Scientist: The target is a DUF3088 family protein from Gammaproteobacteria. Its site is mostly loops, with a helix contributing.

The target sequence is: MPKPQLFLLTPGYGESENQFCPDCALVEGFFVYQPALKAMVDFHYIAFTRPRAPLVQLLGEALQNSPALVFPEGIYPEGVPVADSGRAYLNDGRAICTWLGNQAKGLIPS

The starting nanobody is: QVQLVESGGGLVQAGGSLRLSCAASGFTSSTNRIGWYRQAPGKQRELVAAILPDDSLKYADFVEGRFTISRGNAKNTVYLQMNSLSVEDTAVYYCATFRRIGKSTFQLYWGQGTQVTVSS

Computed backbone of the complex, before any changes:
């Protein structure tokens, strides 16, 4: 079964190359606490600067917010929104961690 | 307020046929997308067949010509004719439509589901 694709912003962006995405850091921390759960997804690190081509390709120009978890084509988990492209996705760090943790019967954010 | 009511599920032997029906209400007759999805135990819900807004039809690869989706004329009714059923087709079958919830985002609105069980 193909895995969902997890997109995270590579840290070290901005004018001084010293910025990171707090919502992505939440997702990173989820996996620090539960390393075995890394196997649930395919990790993709992308640049901060738009257009974020992989997200545009999968979800369309309007849905480039990161982090993003993109479900395989034709897979529609209950309660997960669907982009105009037809792909189910989550693009909120708390929602991503909650979904993954519930699937694994593991930790979820408070 | 949308209501979706599935019917036509049941127990059938492998190689057999079933016809599922979905009665939809609470939205315009030309509703955007409506389709059939299924969920087997331990799996996520997956697309089976859909009627797209331009009236074209989309089928999942595993259908392989065995199923046909169609629309009834008099009401917002959608059918799924399922032929050549196998044990792998055992699942709860859901009728669903798309409801816009954002600029570029839909939410699937689901019916209660109807069980299809294929015995060998």
């Amino acid at each position: 079964m193909p895995k969902p694709q997890l997109f995270l912003l590579t840290p070290g962006y901005g004018e001084s190359e010293n910025q990171f995405c707090p919502d992505c850091a939440l997702v990173e921390g989820f996996f620090v606490y539960q390393p075995a759960l890394k196997a649930m997804v395919d990790f993709h690190y992308i640049a901060f600067t738009r257009p974020r081509a992989p997200l545009v390709q999968l979800l369309g120009e309007a849905l480039q917010n990161s982090p993003a978890l993109v479900f395989p084509e034709g897979i529609y988990p209950e309660g997960v929104p669907v982009a105009d492209s037809g792909r189910a996705y989550l693009n909120d760090g708390r929602a991503i961690c909650t979904w993954l943790g519930n699937q694994a019967k593991g930790l979820i954010p408070s | 307020q949308v209501q979706l009511v599935e019917s036509g599920g049941g127990l059938v032997q492998a190689g057999g046929s079933l016809r599922l029906s979905c009665a939809a209400s609470g939205f315009t007759s030309s509703t955007n997308r409506i389709g059939w999805y299924r969920q087997a135990p331990g799996k996520q819900r997956e697309l089976v067949a859909a009627i797209l807004p331009d009236d074209s039809l989309k089928y999942a690869d595993f259908v392989e010509g065995r199923f046909t989706i169609s629309r009834g004329n008099a009401k917002n009714t959608v059918y799924l004719q399922m032929n050549s059923l196998s044990v792998e087709d055992t699942a709860v079958y859901y009728c669903a439509t798309f409801r816009r919830i954002g600029k570029s985002t839909f939410q699937l609105y689901w019916g209660q589901g109807t069980q299809v069980t294929v015995s060998s």

Colleague: In the model, the binder's framework and CDR3 loop lie mainly along target residues Gly74 to Tyr89, with each chain numbered sequentially. All structures and binding effects here are computed, and none is experimentally tested.

Scientist: Each round makes a replacement in the incumbent, the best design so far. What's the likely effect of Arg100→Tyr in CDR3?

Colleague: Likely a large loss in binding. Arginine forms a salt bridge with target Asp84, and with tyrosine the binder cannot be placed reliably. Losing the positive charge opposite that carboxylate is a plausible cause.

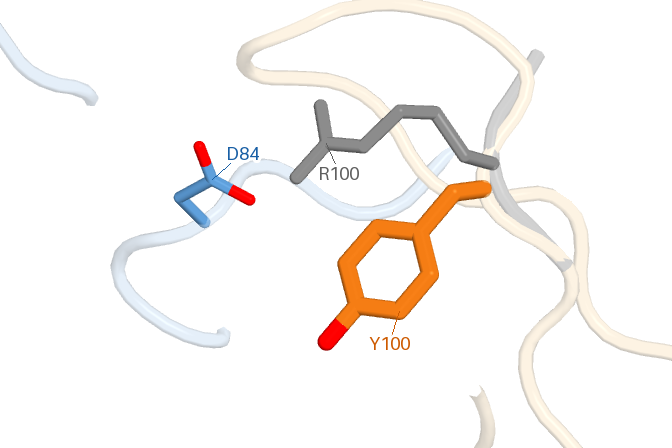
Arg100→Tyr beside target Asp84, with the old side chain gray, the new one orange and the target blue. Here and below, any dashes link polar atoms that lie close in one sampled model; the description keeps to bonds found in a majority of the models.

Scientist: How would Leu108→Val, later in CDR3, change the interaction?

Colleague: It is predicted to weaken it sharply. Leucine rests against target Tyr76 and Val82, while the valine variant has no dependable bound structure. Valine is also hydrophobic, but its branching near the backbone may suit this loop poorly.

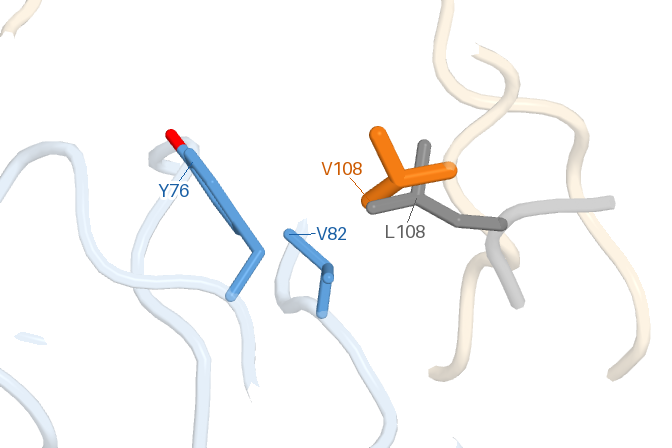
Leu108→Val with target Tyr76 and Val82.

Scientist: Does Ile101→Thr in CDR3 improve binding?

Colleague: No, predicted binding is far worse. Isoleucine only grazes target Pro81, yet the smaller, polar threonine leaves the binder's placement uncertain. So faint a contact doesn't explain the loss.

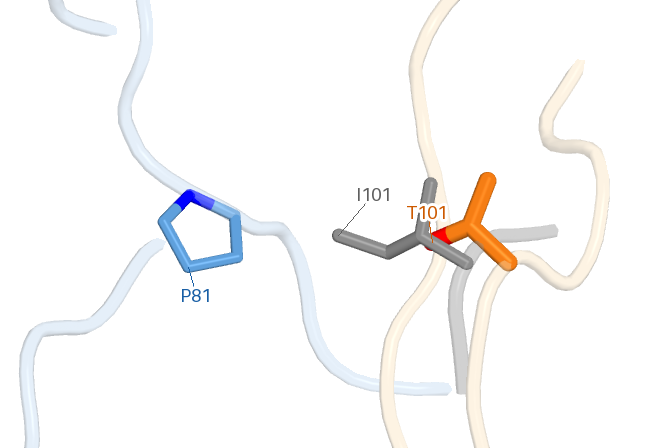
Ile101→Thr with target Pro81.

Scientist: What's the likely effect of Ser104→Gly, midway along CDR3?

Colleague: Likely a gain, making this the incumbent. Glycine gives up serine's packing against target Leu63 but keeps the backbone hydrogen bond to target Asp84. Binder Lys103 now meets target Ala62, and binder Thr105 trades packing on target Pro81 for a hydrogen bond to the target's Val82 backbone. Glycine's flexibility may let its neighbors settle better.

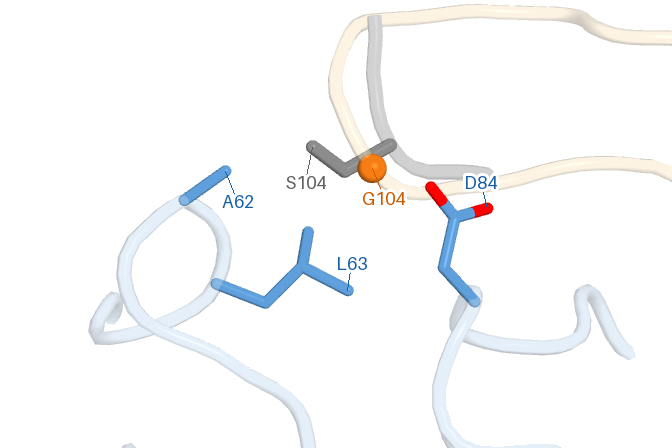
Ser104→Gly with target Ala62, Leu63 and Asp84.

Scientist: How would Phe98→Trp, early in CDR3, change the interaction?

Colleague: It is expected to strengthen it greatly, and it is carried forward with Gly104. Phenylalanine packs only against target Val82, whereas tryptophan also reaches target Tyr76 and Gly86. The larger ring seems to cover this mostly nonpolar patch more fully.

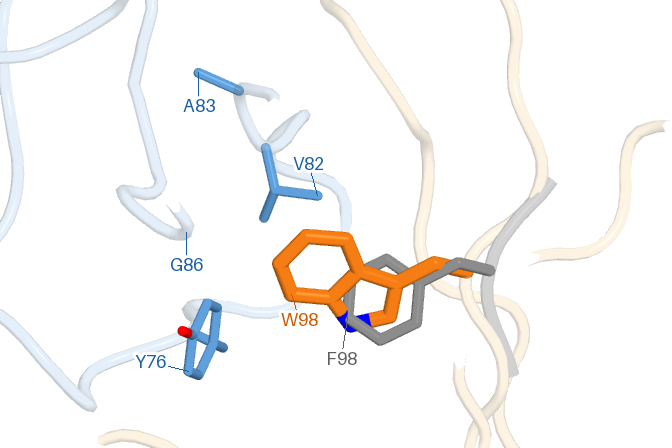
Phe98→Trp with target Tyr76, Val82, Ala83 and Gly86.

Scientist: Does Gly104→Lys improve binding?

Colleague: No, it makes modeled binding much worse. Glycine bonds through its backbone to target Asp84, and with lysine no credible complex emerges. Despite the nearby negative charge, a long, positive side chain may disturb the loop's fit.

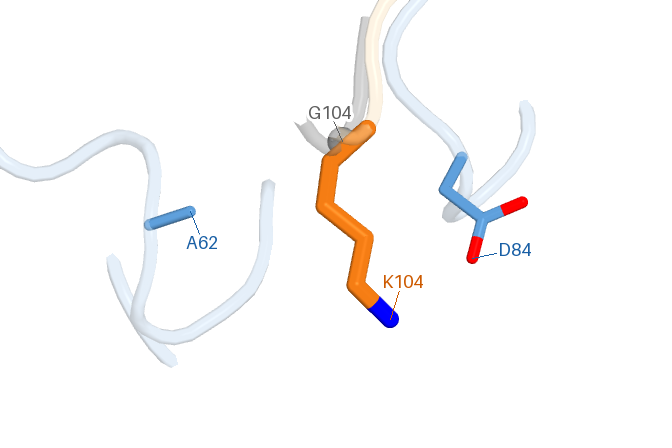
Gly104→Lys with target Ala62 and Asp84.

Scientist: What's the likely effect of Leu108→Ser?

Colleague: Likely a heavy loss. Leucine's packing against target Tyr76 and Val82 gives way to a glancing touch on target Val80, and binder Gln44 loses its packing against target Pro77. A small polar group probably serves this hydrophobic surface badly.

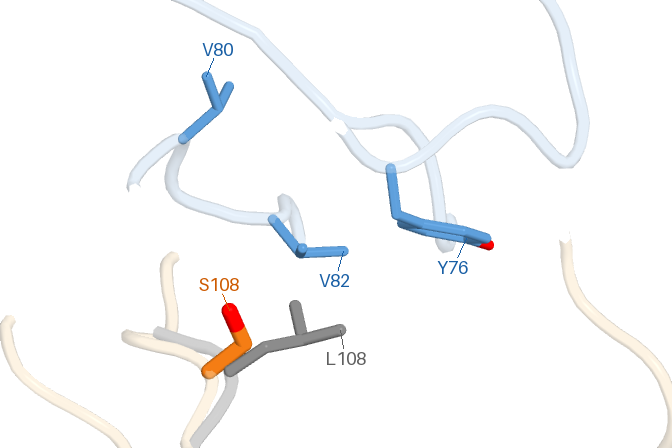
Leu108→Ser with target Tyr76, Val80 and Val82.

Scientist: How would Lys103→Arg in CDR3 change the interaction?

Colleague: It likely wouldn't change it, so the incumbent keeps lysine. Both long, positive side chains lie against target Ala62, and arginine finds no additional partner.

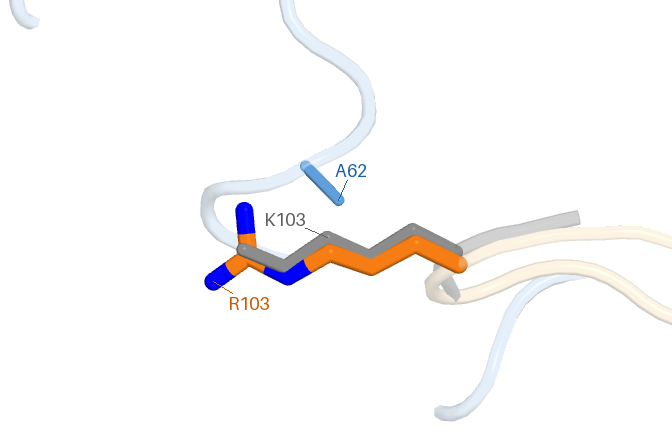
Lys103→Arg with target Ala62.

Scientist: Does Gln107→Met in CDR3 improve binding?

Colleague: No, computed binding is far worse. Methionine packs against target Gly79, Val80 and Pro81, which glutamine only brushes. However, binder Trp98 loses its packing on target Tyr76 and Val82, as does binder Arg45 on target Glu78. The closer local fit appears to cost more valuable contacts.

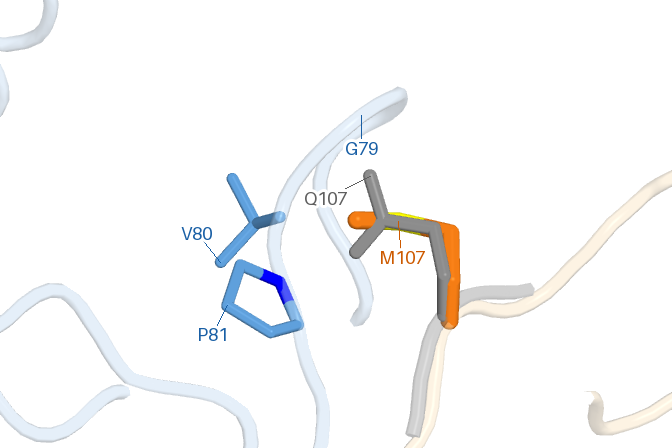
Gln107→Met with target Gly79, Val80 and Pro81.

Scientist: What's the likely effect of Leu108→Pro?

Colleague: Likely a gain in binding, and proline joins Trp98 and Gly104 in the incumbent. It keeps leucine's packing against target Val82 but not Tyr76, so contacts alone don't explain the gain. Its ring may hold the backbone in a useful shape, as leucine, valine and serine would not.

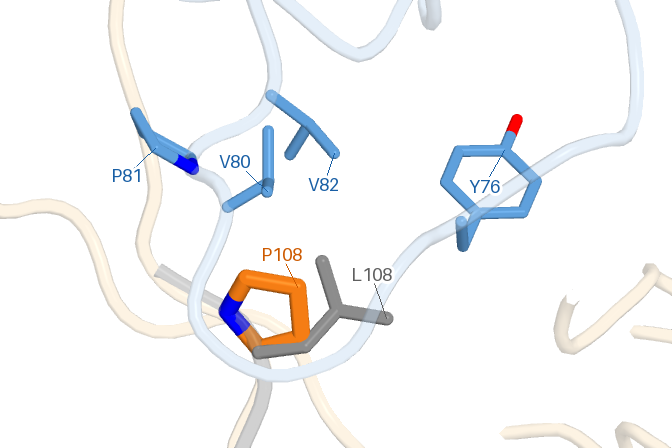
Leu108→Pro with target Tyr76, Val80, Pro81 and Val82.

Scientist: How would Phe106→Leu in CDR3 change the interaction?

Colleague: The prediction is a much weaker one. The backbone hydrogen bond to target Val82 survives, but packing shifts from the target's Val82 and Asp84 to Ala83 and Asp84. Binder Arg45, Leu47 and Lys103 also lose packing against target Glu78, Tyr76 and Ala62, respectively. The aromatic ring may help seat the whole binder.

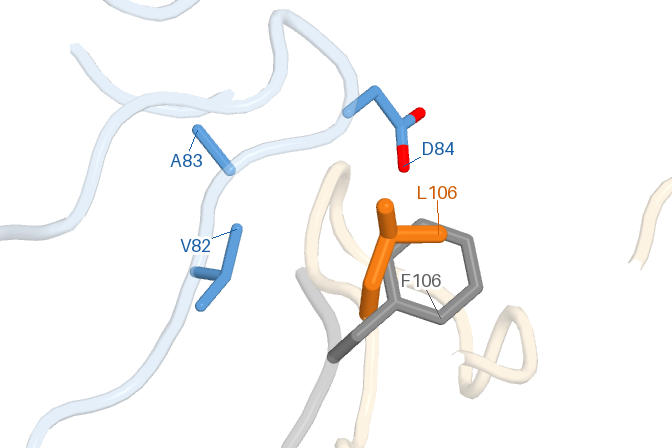
Phe106→Leu with target Val82, Ala83 and Asp84.

Scientist: Does Trp98→Leu improve binding?

Colleague: No, binding is expected to fall steeply. Leucine retains target Val82 but misses Tyr76 and Gly86. In the binder's framework, Gln44 loses its packing on target Pro77 and its hydrogen bond to target Gln103, while Arg45 stops packing against target Glu78. Together with phenylalanine, this suggests that the patch needs tryptophan's breadth.

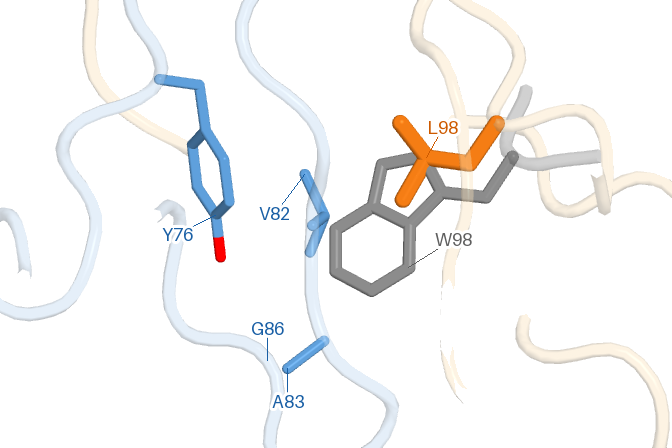
Trp98→Leu with target Tyr76, Val82, Ala83 and Gly86.

Scientist: What's the likely effect of Phe106→Arg?

Colleague: Likely a loss. Arginine keeps the backbone bond to target Val82 and exchanges the ring's packing for a salt bridge with target Asp84. Binder Thr105 gains contact with target Leu63, but binder Arg100 loses its own bridge to Asp84. The design seems to sacrifice packing merely to move a salt bridge.

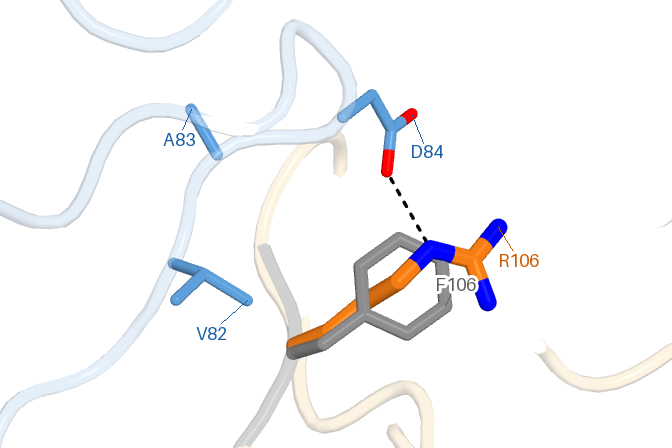
Phe106→Arg with target Val82, Ala83 and Asp84.

Scientist: How would Thr105→Trp in CDR3 change the interaction?

Colleague: It would weaken it severely, according to the model. Threonine hydrogen-bonds to the target's Val82 backbone and to Tyr89, which it also packs against. Tryptophan yields no trustworthy arrangement, perhaps because it removes the hydroxyl and adds considerable bulk.

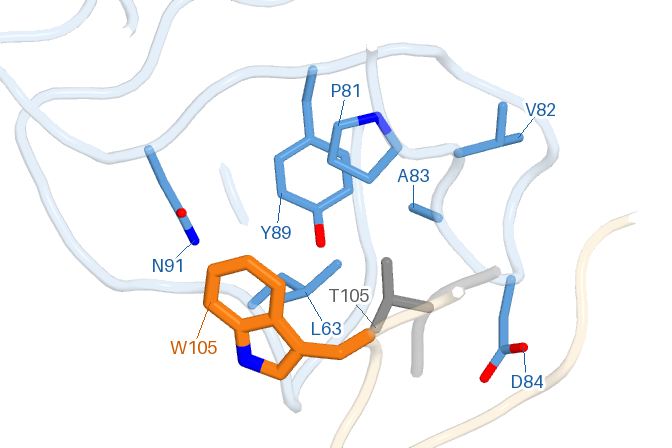
Thr105→Trp with nearby target residues including Leu63, Val82 and Tyr89.

Scientist: Does Gly104→Asp improve binding?

Colleague: No, predicted binding is worse. Aspartate keeps the backbone bond and adds packing against target Ala62 and Asp84, but puts a negative charge close to the latter. Although binder Gln107 gains a hydrogen bond to the target's Gly79 backbone, binder Arg100 loses its salt bridge, and binder Arg45 and Phe106 lose packing on target Glu78 and Val82, respectively. Both repulsion and crowding may contribute.

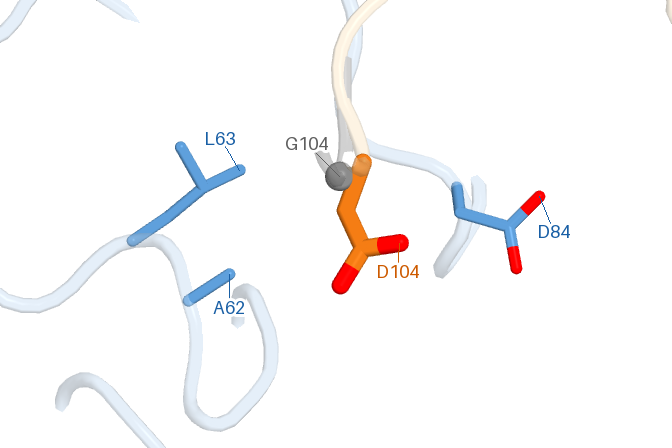
Gly104→Asp with target Ala62, Leu63 and Asp84.

Scientist: What's the likely effect of Gly104→Leu?

Colleague: Likely a large loss. Leucine keeps the backbone bond and packs against target Asp84, and binder Gln107 again bonds to target Gly79. But the binder's Arg100 bridge disappears, as does packing by binder Lys103 on target Ala62 and binder Phe106 on target Val82. Since serine, lysine, aspartate and leucine all trail glycine, the trouble is probably having a side chain here at all.

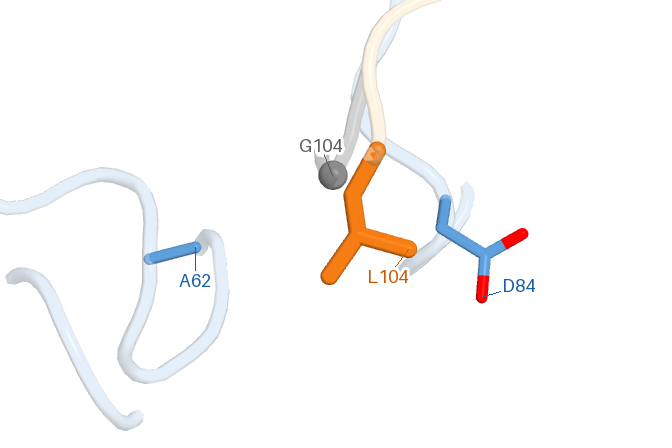
Gly104→Leu with target Ala62 and Asp84.

Scientist: Which design ranks highest overall?

Colleague: The one carrying Phe98→Trp + Ser104→Gly + Leu108→Pro. It is predicted to bind far better than the start, with a confidently modeled interface.

Its sequence is: QVQLVESGGGLVQAGGSLRLSCAASGFTSSTNRIGWYRQAPGKQRELVAAILPDDSLKYADFVEGRFTISRGNAKNTVYLQMNSLSVEDTAVYYCATWRRIGKGTFQPYWGQGTQVTVSS

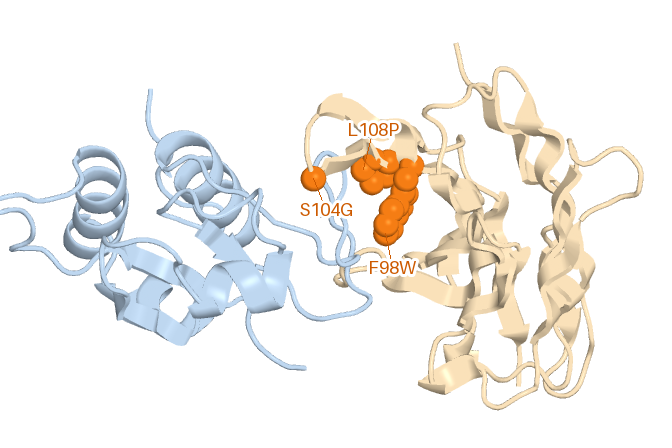
The final complex, with the target pale blue, the binder pale orange and side chains that differ from the start as orange spheres.

Scientist: So what does this target want from a binder?

Colleague: The predictions favor covering target Tyr76 and Val82 while pairing backbones with its loops. The binder's framework residues Tyr37, Leu47 and Trp110 gather around target Tyr76, Gln44 hydrogen-bonds to target Gln103, and Arg45 bridges to target Glu78, though no round varies these positions.

In the binder's CDR3, they favor broad tryptophan at 98, arginine at 100 facing target Asp84, glycine at 104, hydrogen-bonding threonine at 105, aromatic phenylalanine at 106 and rigid proline at 108. Ile101 and Gln107 are best retained, while 103 accepts lysine or arginine. They disfavor bulk at 104 or 105, smaller side chains at 98 or 106, valine or serine at 108, negative charge beside target Asp84, and new local contacts that displace established ones elsewhere.